# Reading a Nanobody Interface, One Mutation at a Time

The target is an aminopeptidase from Gammaproteobacteria, or possibly one domain of it: MRKDKQKVIGEPMSDEQVAAFLNARPYADESVEQHILTRAYRGLRIEDFERFLVMFKAEGYDLNATDREGKTFLDTVRQHSRGEEYVAALEAAGAR

The starting binder is a nanobody of 121 residues: EVQLVESGGGLVQAGGSLRLSCAASGRTSLILYMGWFRQAPGKERTFVARIGPYSGKTYYADSVKGRFTISRDNAKNTVYLQMNSLKPEDTAIYYCAAGVLVSGLTLETYWGQGTQVTVSS

Backbone model:
């Protein structure tokens, strides 16, 4: 079953506000990478998400970290309708 | 803008230890890595260690693994390099480096002034 990507509407975030997403931490049973990527995907408009990905990679986080089922975050986003811009951003950043 | 100030260098006998510090100031929320490079006389600057200020992930050059430890104190915007089991080949100027987001998708590296570490036989 596919999930729709919710459109994120609002003012552009500052670089500091985008970087704050790097502090997100899972409560349980989730990789740090998957949690941070999920929060950013849900909470950032595409332009801010592109900036977030630069920050995420520079911190040394693994863009291709897998969830418990062996799926990358890109695998998950590809299943969403209206996620095409985010798929493109992830692929450009080196996601598989 | 980001400013970096190193301290802790000096002269030490082989087998000894030193701890370097690098304090960052300015627009530190956009620092996406901090680390140490070193430059021996007549050589190019080479990577030693780095840490992600948000992630805490650490990386080391093979030549220092097991002997050097990088750590952070985010409250002070400071990273430390604990250098143990020092060898004469560790003699170099040690530079603090920070990767800073300066325009959307661009990282620039900022450098400190360097601190001399000399390891005698």
């Amino acid at each position: 079953m596919r999930k729709d990507k919710q459109k994120v509407i609002g003012e552009p975030m500052s670089d500091e506000q985008v970087a704050a997403f790097l502090n997100a931490r899972p409560y349980a049973d989730e990789s740090v990478e998957q949690h941070i990527l999920t929060r950013a995907y849900r909470g950032l408009r595409i332009e801010d998400f592109e900036r977030f990905l630069v920050m995420f990679k520079a911190e040394g986080y693994d863009l291709n970290a897998t969830d418990r089922e062996g799926k990358t975050f890109l695998d998950t986003v590809r299943q969403h309708s209206r996620g095409e811009e985010y798929v493109a951003a992830l692929e450009a950043a080196g996601a598989r | 803008e980001v400013q970096l100030v190193e301290s802790g260098g000096g002269l030490v006998q082989a087998g000894g230890s030193l701890r370097l510090s690098c304090a960052a100031s300015g627009r530190t929320s956009l620092i996406l890595y901090m680390g140490w490079f070193r430059q021996a006389p007549g050589k190019e600057r080479t990577f030693v260690a780095r840490i992600g200020p948000y992630s805490g992930k650490t990386y080391y050059a093979d030549s220092v693994k097991g002997r050097f430890t990088i750590s952070r104190d985010n409250a002070k915007n400071t990273v430390y390099l604990q250098m143990n089991s020092l060898k004469p080949e560790d003699t170099a100027i040690y530079y603090c480096a920070a990767g800073v987001l300066v325009s959307g998708l661009t990282l620039e590296t900022y450098w400190g002034q360097g601190t001399q570490v000399t390891v005698s036989s």

The site is largely helical. It offers acidic target residues (Asp15, Glu16, Glu33, Glu59), nonpolar ones (Leu22, Val54, Met55, Ala58), the basic Arg51, and the loop residues Arg25, Gly60 and Tyr61. At the start, the binder's CDR1 loop meets target Asp15, Glu16, Met55 and Ala58. CDR2 gathers around target Glu59, and CDR3 lies against target Asp15, Arg51, Val54 and Met55.

Every structure and binding outcome here comes from computation rather than experiment. Numbering runs sequentially along each chain and follows no antibody scheme. Each variant is compared with the template, the best design so far.

## 1. Leucine 105 to asparagine

True or false: changing leucine 105 to asparagine in CDR3 costs the nanobody some binding.

Prediction: True, binding is lost. Binder Leu105 rests against target Arg51 and Val54, whereas the asparagine variant cannot be placed reliably. A short polar amide may offer too little nonpolar surface for this patch. The starting design remains the template.

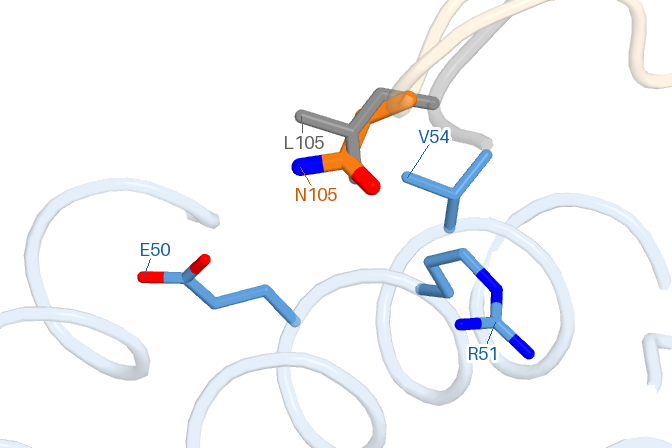
Leucine 105 to asparagine, with the old side chain gray, the new one orange, and target Glu50, Arg51 and Val54 blue. Each close-up shows one of several predicted models, with close polar atoms joined by dashes; the discussion ignores those that don't recur across predictions.

## 2. Tyrosine 54 to arginine

Tighter or looser binding after changing tyrosine 54 to arginine in CDR2?

Prediction: Tighter. The tyrosine lies against target Ala19, Leu22, Asn23 and Glu59, with backbone hydrogen bonds to Arg25 and Glu59. Arginine keeps those bonds and the packing against Leu22 and Glu59, and adds a salt bridge to Glu59.

The charge pair seems to outweigh the losses, which include a hydrogen bond from binder Ser55 to target Glu59 and the contact of binder Lys57 with target Tyr61. Arg54 enters the template.

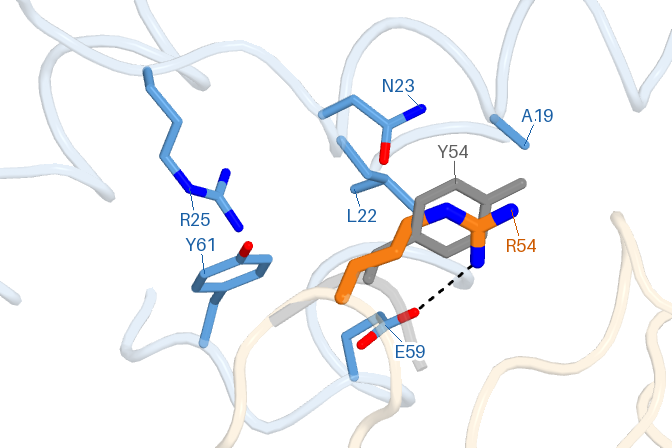
Tyrosine 54 to arginine, among target Ala19, Leu22, Asn23, Arg25, Glu59 and Tyr61.

## 3. Tyrosine 33 to lysine

What do you think: does changing tyrosine 33 to lysine in CDR1 leave the target more firmly bound?

Prediction: Yes, more firmly. The tyrosine only grazes target Ala58, while lysine settles against it, and binder Arg54 gains a hydrogen bond to target Asn23. A flexible chain may fit better than a ring, and its positive charge may suit this acidic site. Lys33 is carried forward.

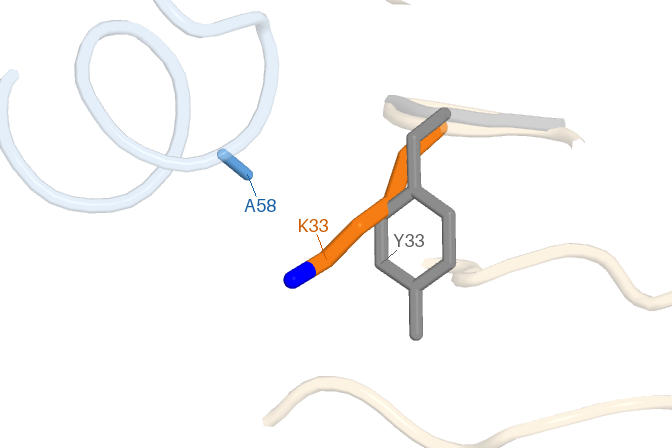
Tyrosine 33 to lysine, beside target Ala58.

## 4. Glycine 104 to phenylalanine

Which direction does binding move when we change glycine 104 to phenylalanine in CDR3?

Prediction: Downward. Glycine sits at the fringe of target Asp15 and Arg51, and the new ring finds no lasting partner. Binder Arg54 gains a backbone hydrogen bond to target Tyr61, but the loop may miss the backbone freedom that glycine allows. The template keeps Gly104.

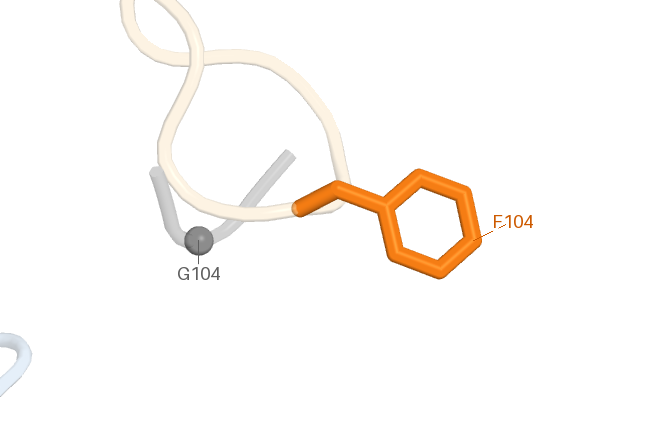
Glycine 104 to phenylalanine, with the old binder laid onto the new pose and no target residue near enough to draw.

## 5. Leucine 105 to glutamate

Does changing leucine 105 to glutamate improve recognition of the target?

Prediction: No; recognition is essentially unaffected. In the present template, leucine contacts target Arg51. Glutamate reaches both Arg51 and Val54, and binder Gly104 gains a backbone hydrogen bond to target Asp15. No salt bridge to the arginine appears, so glutamate's methylene groups may simply stand in for leucine. Leu105 stays.

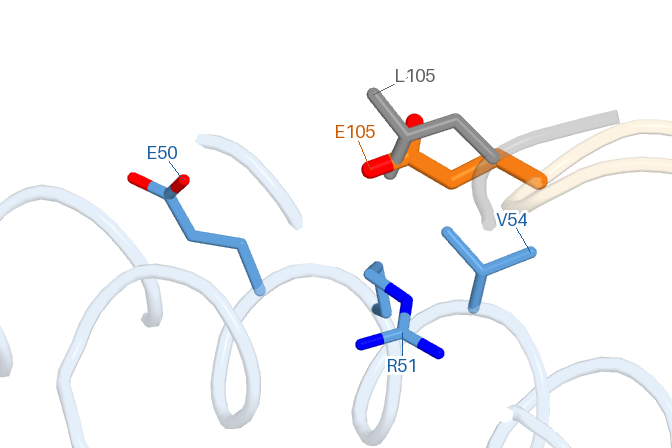
Leucine 105 to glutamate, near target Glu50, Arg51 and Val54.

## 6. Serine 55 to asparagine

True or false: changing serine 55 to asparagine in CDR2 weakens binding.

Prediction: True, and the loss is large. Serine fits against target Glu59 and Tyr61, and its hydrogen bonds with Glu59 involve the backbone of each residue. With asparagine, no dependable bound arrangement emerges. Both side chains are polar, so the larger size is a plausible cause. We keep Ser55.

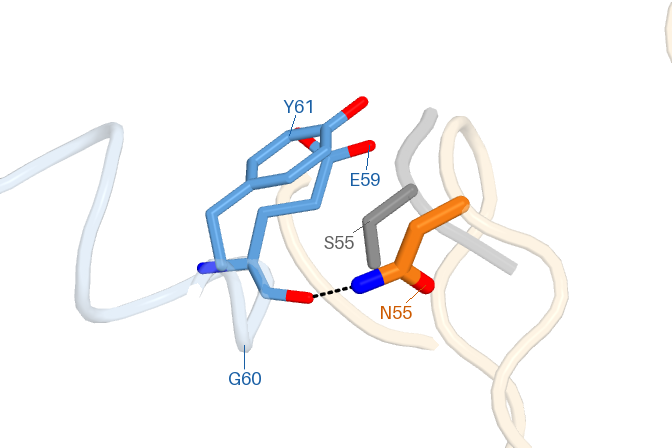
Serine 55 to asparagine, beside target Glu59, Gly60 and Tyr61.

## 7. Lysine 33 to glutamate

Is binding tighter or looser after changing the binder's lysine 33 to glutamate?

Prediction: Looser. Lysine packs against target Ala58, but glutamate hardly reaches it, much like the original tyrosine. It also brings negative charge toward the neighborhood of target Glu59. Lost packing and repulsion could both contribute, and this mutation does not separate them. Lys33 remains.

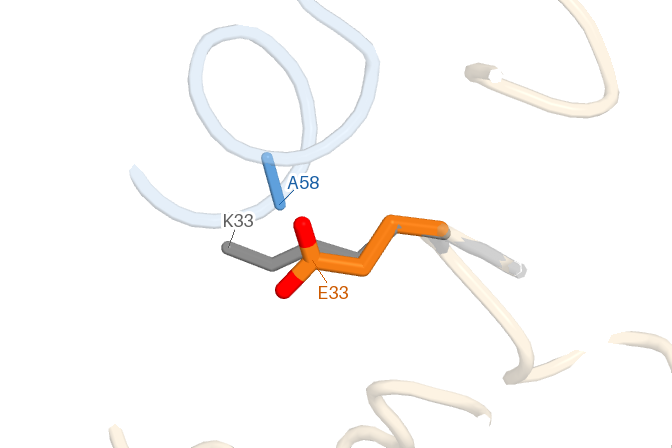
Lysine 33 to glutamate, next to target Ala58.

## 8. Serine 55 to alanine

I'm curious whether you expect a firmer hold on the target from changing serine 55 to alanine.

Prediction: No, the hold is less firm. Alanine preserves the packing against target Glu59 and Tyr61 and the hydrogen bond from its own backbone. Without a hydroxyl, however, it loses the bond to the backbone of Glu59. Binder Lys57 also loses its salt bridge to target Glu33. Small size alone appears insufficient, and serine stays.

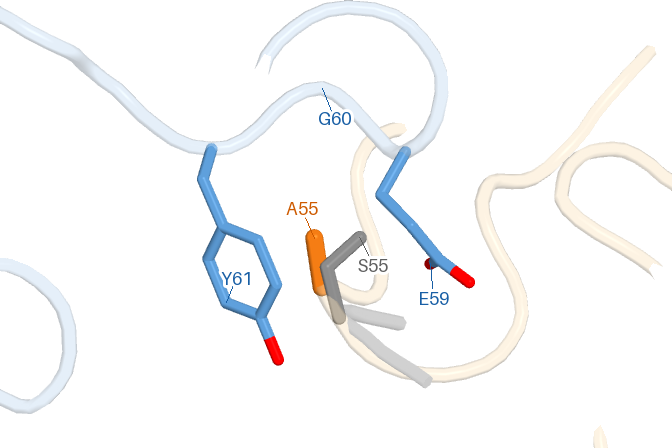
Serine 55 to alanine, with target Glu59, Gly60 and Tyr61.

## 9. Glycine 104 to isoleucine

Which way does binding go if we change glycine 104 to isoleucine?

Prediction: Downward. Isoleucine packs against target Arg51, which glycine only brushes, but binder Leu105 loses its own contact with that arginine. Taken with the phenylalanine variant, this suggests that the loop accommodates bulk poorly here. The template is unchanged.

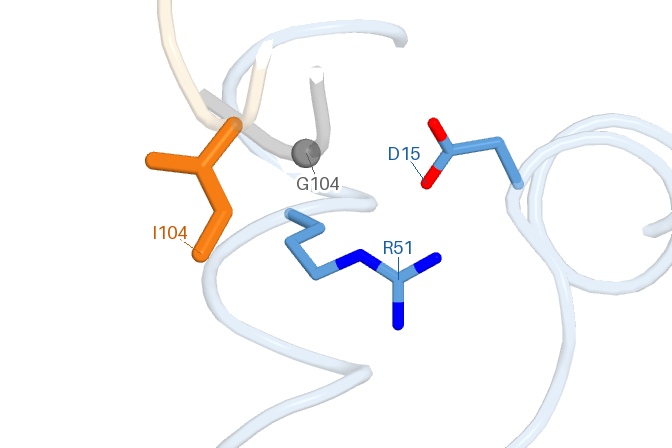
Glycine 104 to isoleucine, near target Asp15 and Arg51.

## 10. Glycine 52 to alanine

Does the nanobody recognize its target better after changing glycine 52 to alanine in CDR2?

Prediction: No, recognition worsens sharply. Alanine turns a glancing contact with target Glu59 into packing, and binder Gly104 gains a backbone hydrogen bond to target Asp15. Yet the salt bridge from binder Lys57 to target Glu33 disappears. These contacts hardly explain so large a drop; perhaps the added methyl group strains CDR2. Gly52 is retained.

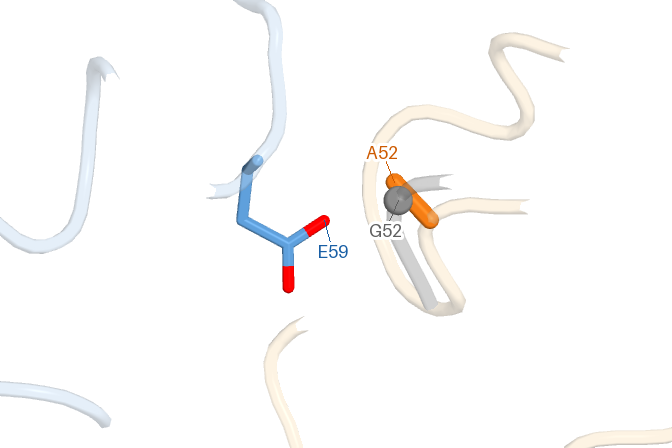
Glycine 52 to alanine, beside target Glu59.

## 11. Proline 53 to leucine

True or false: changing proline 53 to leucine in CDR2 costs some binding.

Prediction: False; binding is retained. Proline scarcely meets target Glu59, while leucine makes a backbone hydrogen bond to it, plausibly through the amide hydrogen that proline lacks. Binder Tyr59 gains packing and a hydrogen bond with target Gly60, but binder Arg54 loses its bond to target Asn23. The changes seem to cancel, and Pro53 stays.

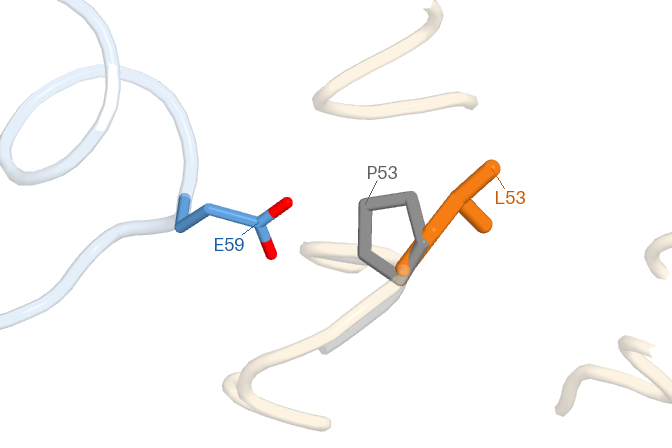
Proline 53 to leucine, next to target Glu59.

## 12. Lysine 57 to arginine

Tighter or looser, if we change lysine 57 to arginine in CDR2?

Prediction: Neither, really. Both residues form a salt bridge with target Glu33 and lie against target Gly60, so either long, positive side chain appears to serve. The hydrogen bond from binder Arg54 to target Asn23 drops out at little apparent cost. The template keeps Lys57.

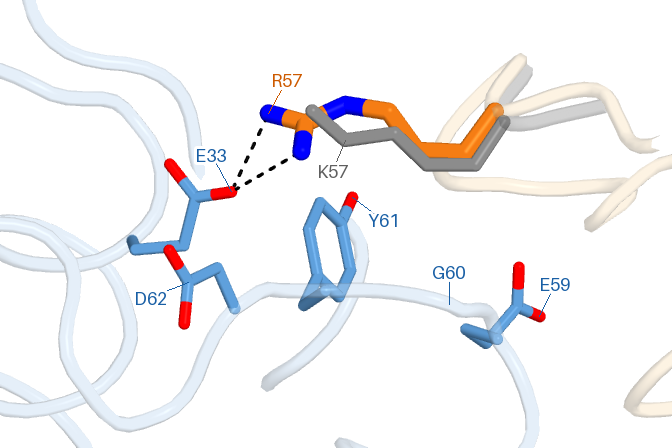
Lysine 57 to arginine, among target Glu33, Glu59, Gly60, Tyr61 and Asp62.

## 13. Leucine 105 to isoleucine

I'd welcome your view: is the target held more firmly after changing leucine 105 to isoleucine?

Prediction: No, about as firmly. Isoleucine adds target Val54 to the existing Arg51 contact, and binder Gly104 gains a backbone hydrogen bond to target Asp15. Glutamate gives the same pattern and the same outcome, a reminder that extra contacts need not improve a design. Leucine remains.

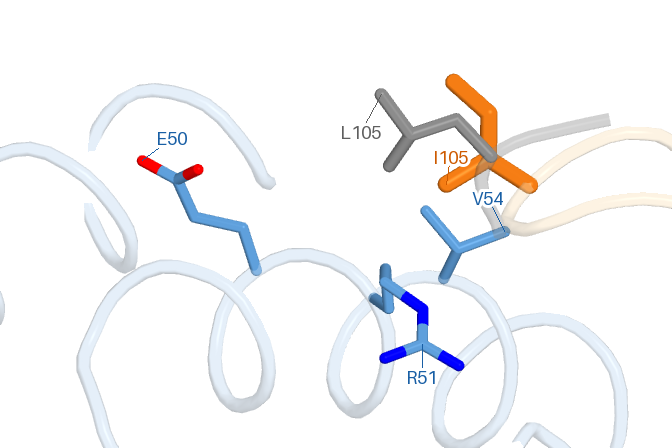
Leucine 105 to isoleucine, with target Glu50, Arg51 and Val54.

## 14. Isoleucine 31 to aspartate

In which direction does binding move on changing isoleucine 31 to aspartate in CDR1?

Prediction: Steeply downward. Isoleucine makes only marginal contact with target Glu59, yet the aspartate variant has no trustworthy placement on the target. A carboxylate may be repelled by Glu59, or isoleucine may support the shape of its own loop. The contacts cannot settle this. We keep Ile31.

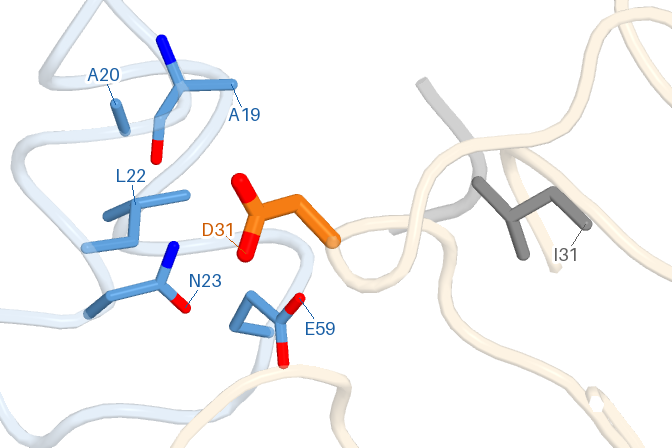
Isoleucine 31 to aspartate, with the variant laid onto the earlier pose near target Ala19, Ala20, Leu22, Asn23 and Glu59.

## 15. Serine 55 to histidine

Does changing serine 55 to histidine confer better recognition?

Prediction: No, recognition becomes far worse. Serine has a defined seat against target Glu59 and Tyr61, whereas the histidine variant's position is uncertain. The ring probably crowds that space. Along with asparagine and alanine, it points to a need for both small size and a hydroxyl. Ser55 stays.

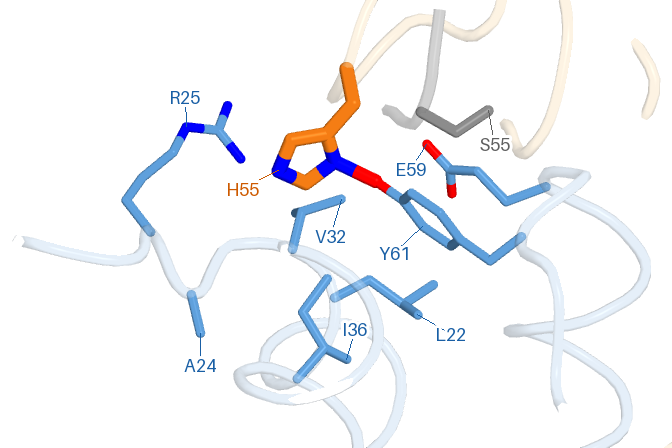
Serine 55 to histidine, with target residues including Leu22, Arg25, Glu59 and Tyr61.

## 16. Leucine 32 to valine

True or false: the nanobody gives up some binding when we change leucine 32 to valine in CDR1.

Prediction: False; binding holds about level. Valine keeps leucine's contacts with target Met55 and Ala58 and adds a backbone-to-backbone hydrogen bond with target Glu59. Binder Leu101 trades target Asp15 for Arg51 and Val54, while binder Leu105 picks up target Glu50. The interface seems to adjust around the shorter side chain, and the template retains Leu32.

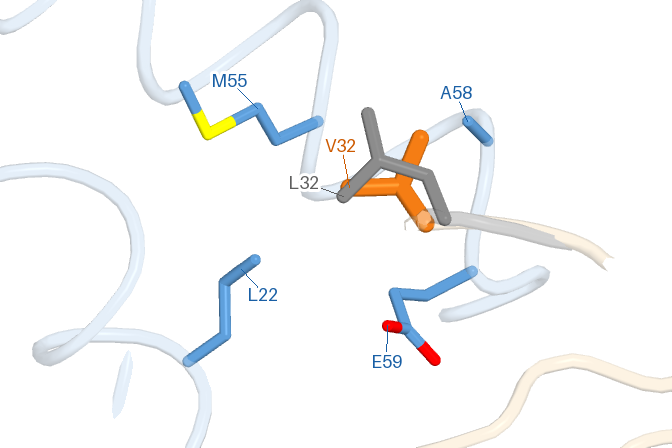
Leucine 32 to valine, near target Leu22, Met55, Ala58 and Glu59.

## 17. Leucine 101 to tyrosine

Tighter or looser binding after changing leucine 101 to tyrosine in CDR3?

Prediction: Tighter. Leucine contacts target Asp15 and Met55. Tyrosine keeps both and extends to target Arg51 and Val54. A broad ring with a polar tip plausibly suits this patch, where nonpolar and charged residues sit side by side. Tyr101 joins the template.

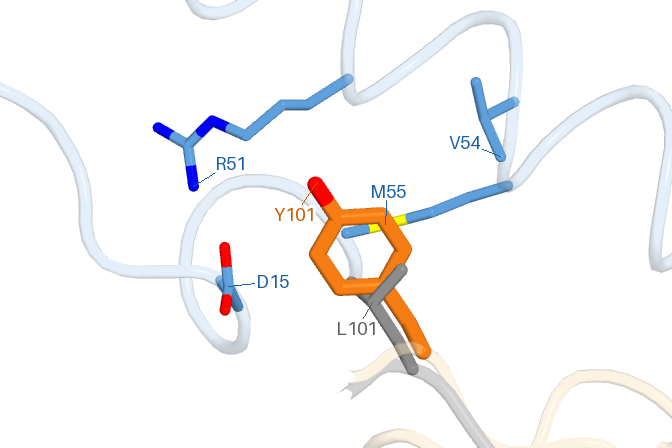
Leucine 101 to tyrosine, among target Asp15, Arg51, Val54 and Met55.

## What this target wants

The best design overall is: EVQLVESGGGLVQAGGSLRLSCAASGRTSLILKMGWFRQAPGKERTFVARIGPRSGKTYYADSVKGRFTISRDNAKNTVYLQMNSLKPEDTAIYYCAAGVYVSGLTLETYWGQGTQVTVSS

It carries tyrosine 33 to lysine, tyrosine 54 to arginine and leucine 101 to tyrosine. Its interface is modelled with confidence, and its predicted binding is far better than that of the starting design.

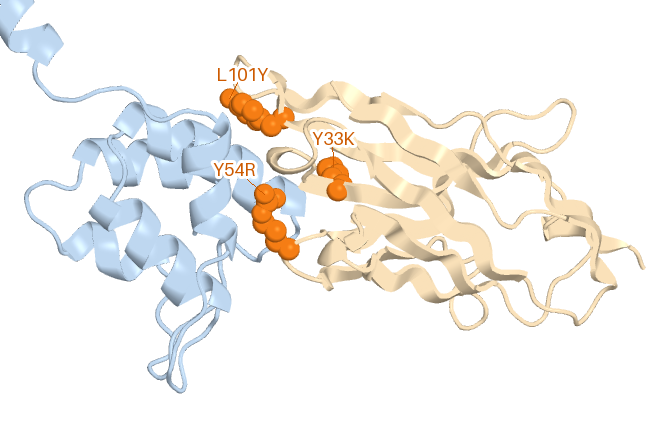
The whole final complex, with the target pale blue, the binder pale orange, and the side chains that differ from the start as orange spheres.

The predictions favor a binder that meets the target's acidic residues with long, positive side chains: binder Arg54 at target Glu59, and lysine or arginine at binder position 57 for target Glu33. Binder Lys33, against target Ala58, is preferred to tyrosine or glutamate. Binder Arg27 also pairs with target Glu16, though no variant tests it or the packing of binder Leu30 and Leu107.

They also favor covering the target helix from Arg51 to Ala58. On the binder, that means tyrosine at 101, leucine or valine at 32, and leucine, isoleucine or glutamate at 105, where asparagine does worse.

The mutations to avoid, by these predictions, are mostly near target Glu59: added size at binder Gly52 or Ser55, removal of the Ser55 hydroxyl, and aspartate in place of binder Ile31. Bulk at binder Gly104 is disfavored too. Ile31 and both glycines make little contact with the target, yet the predictions favor keeping all three.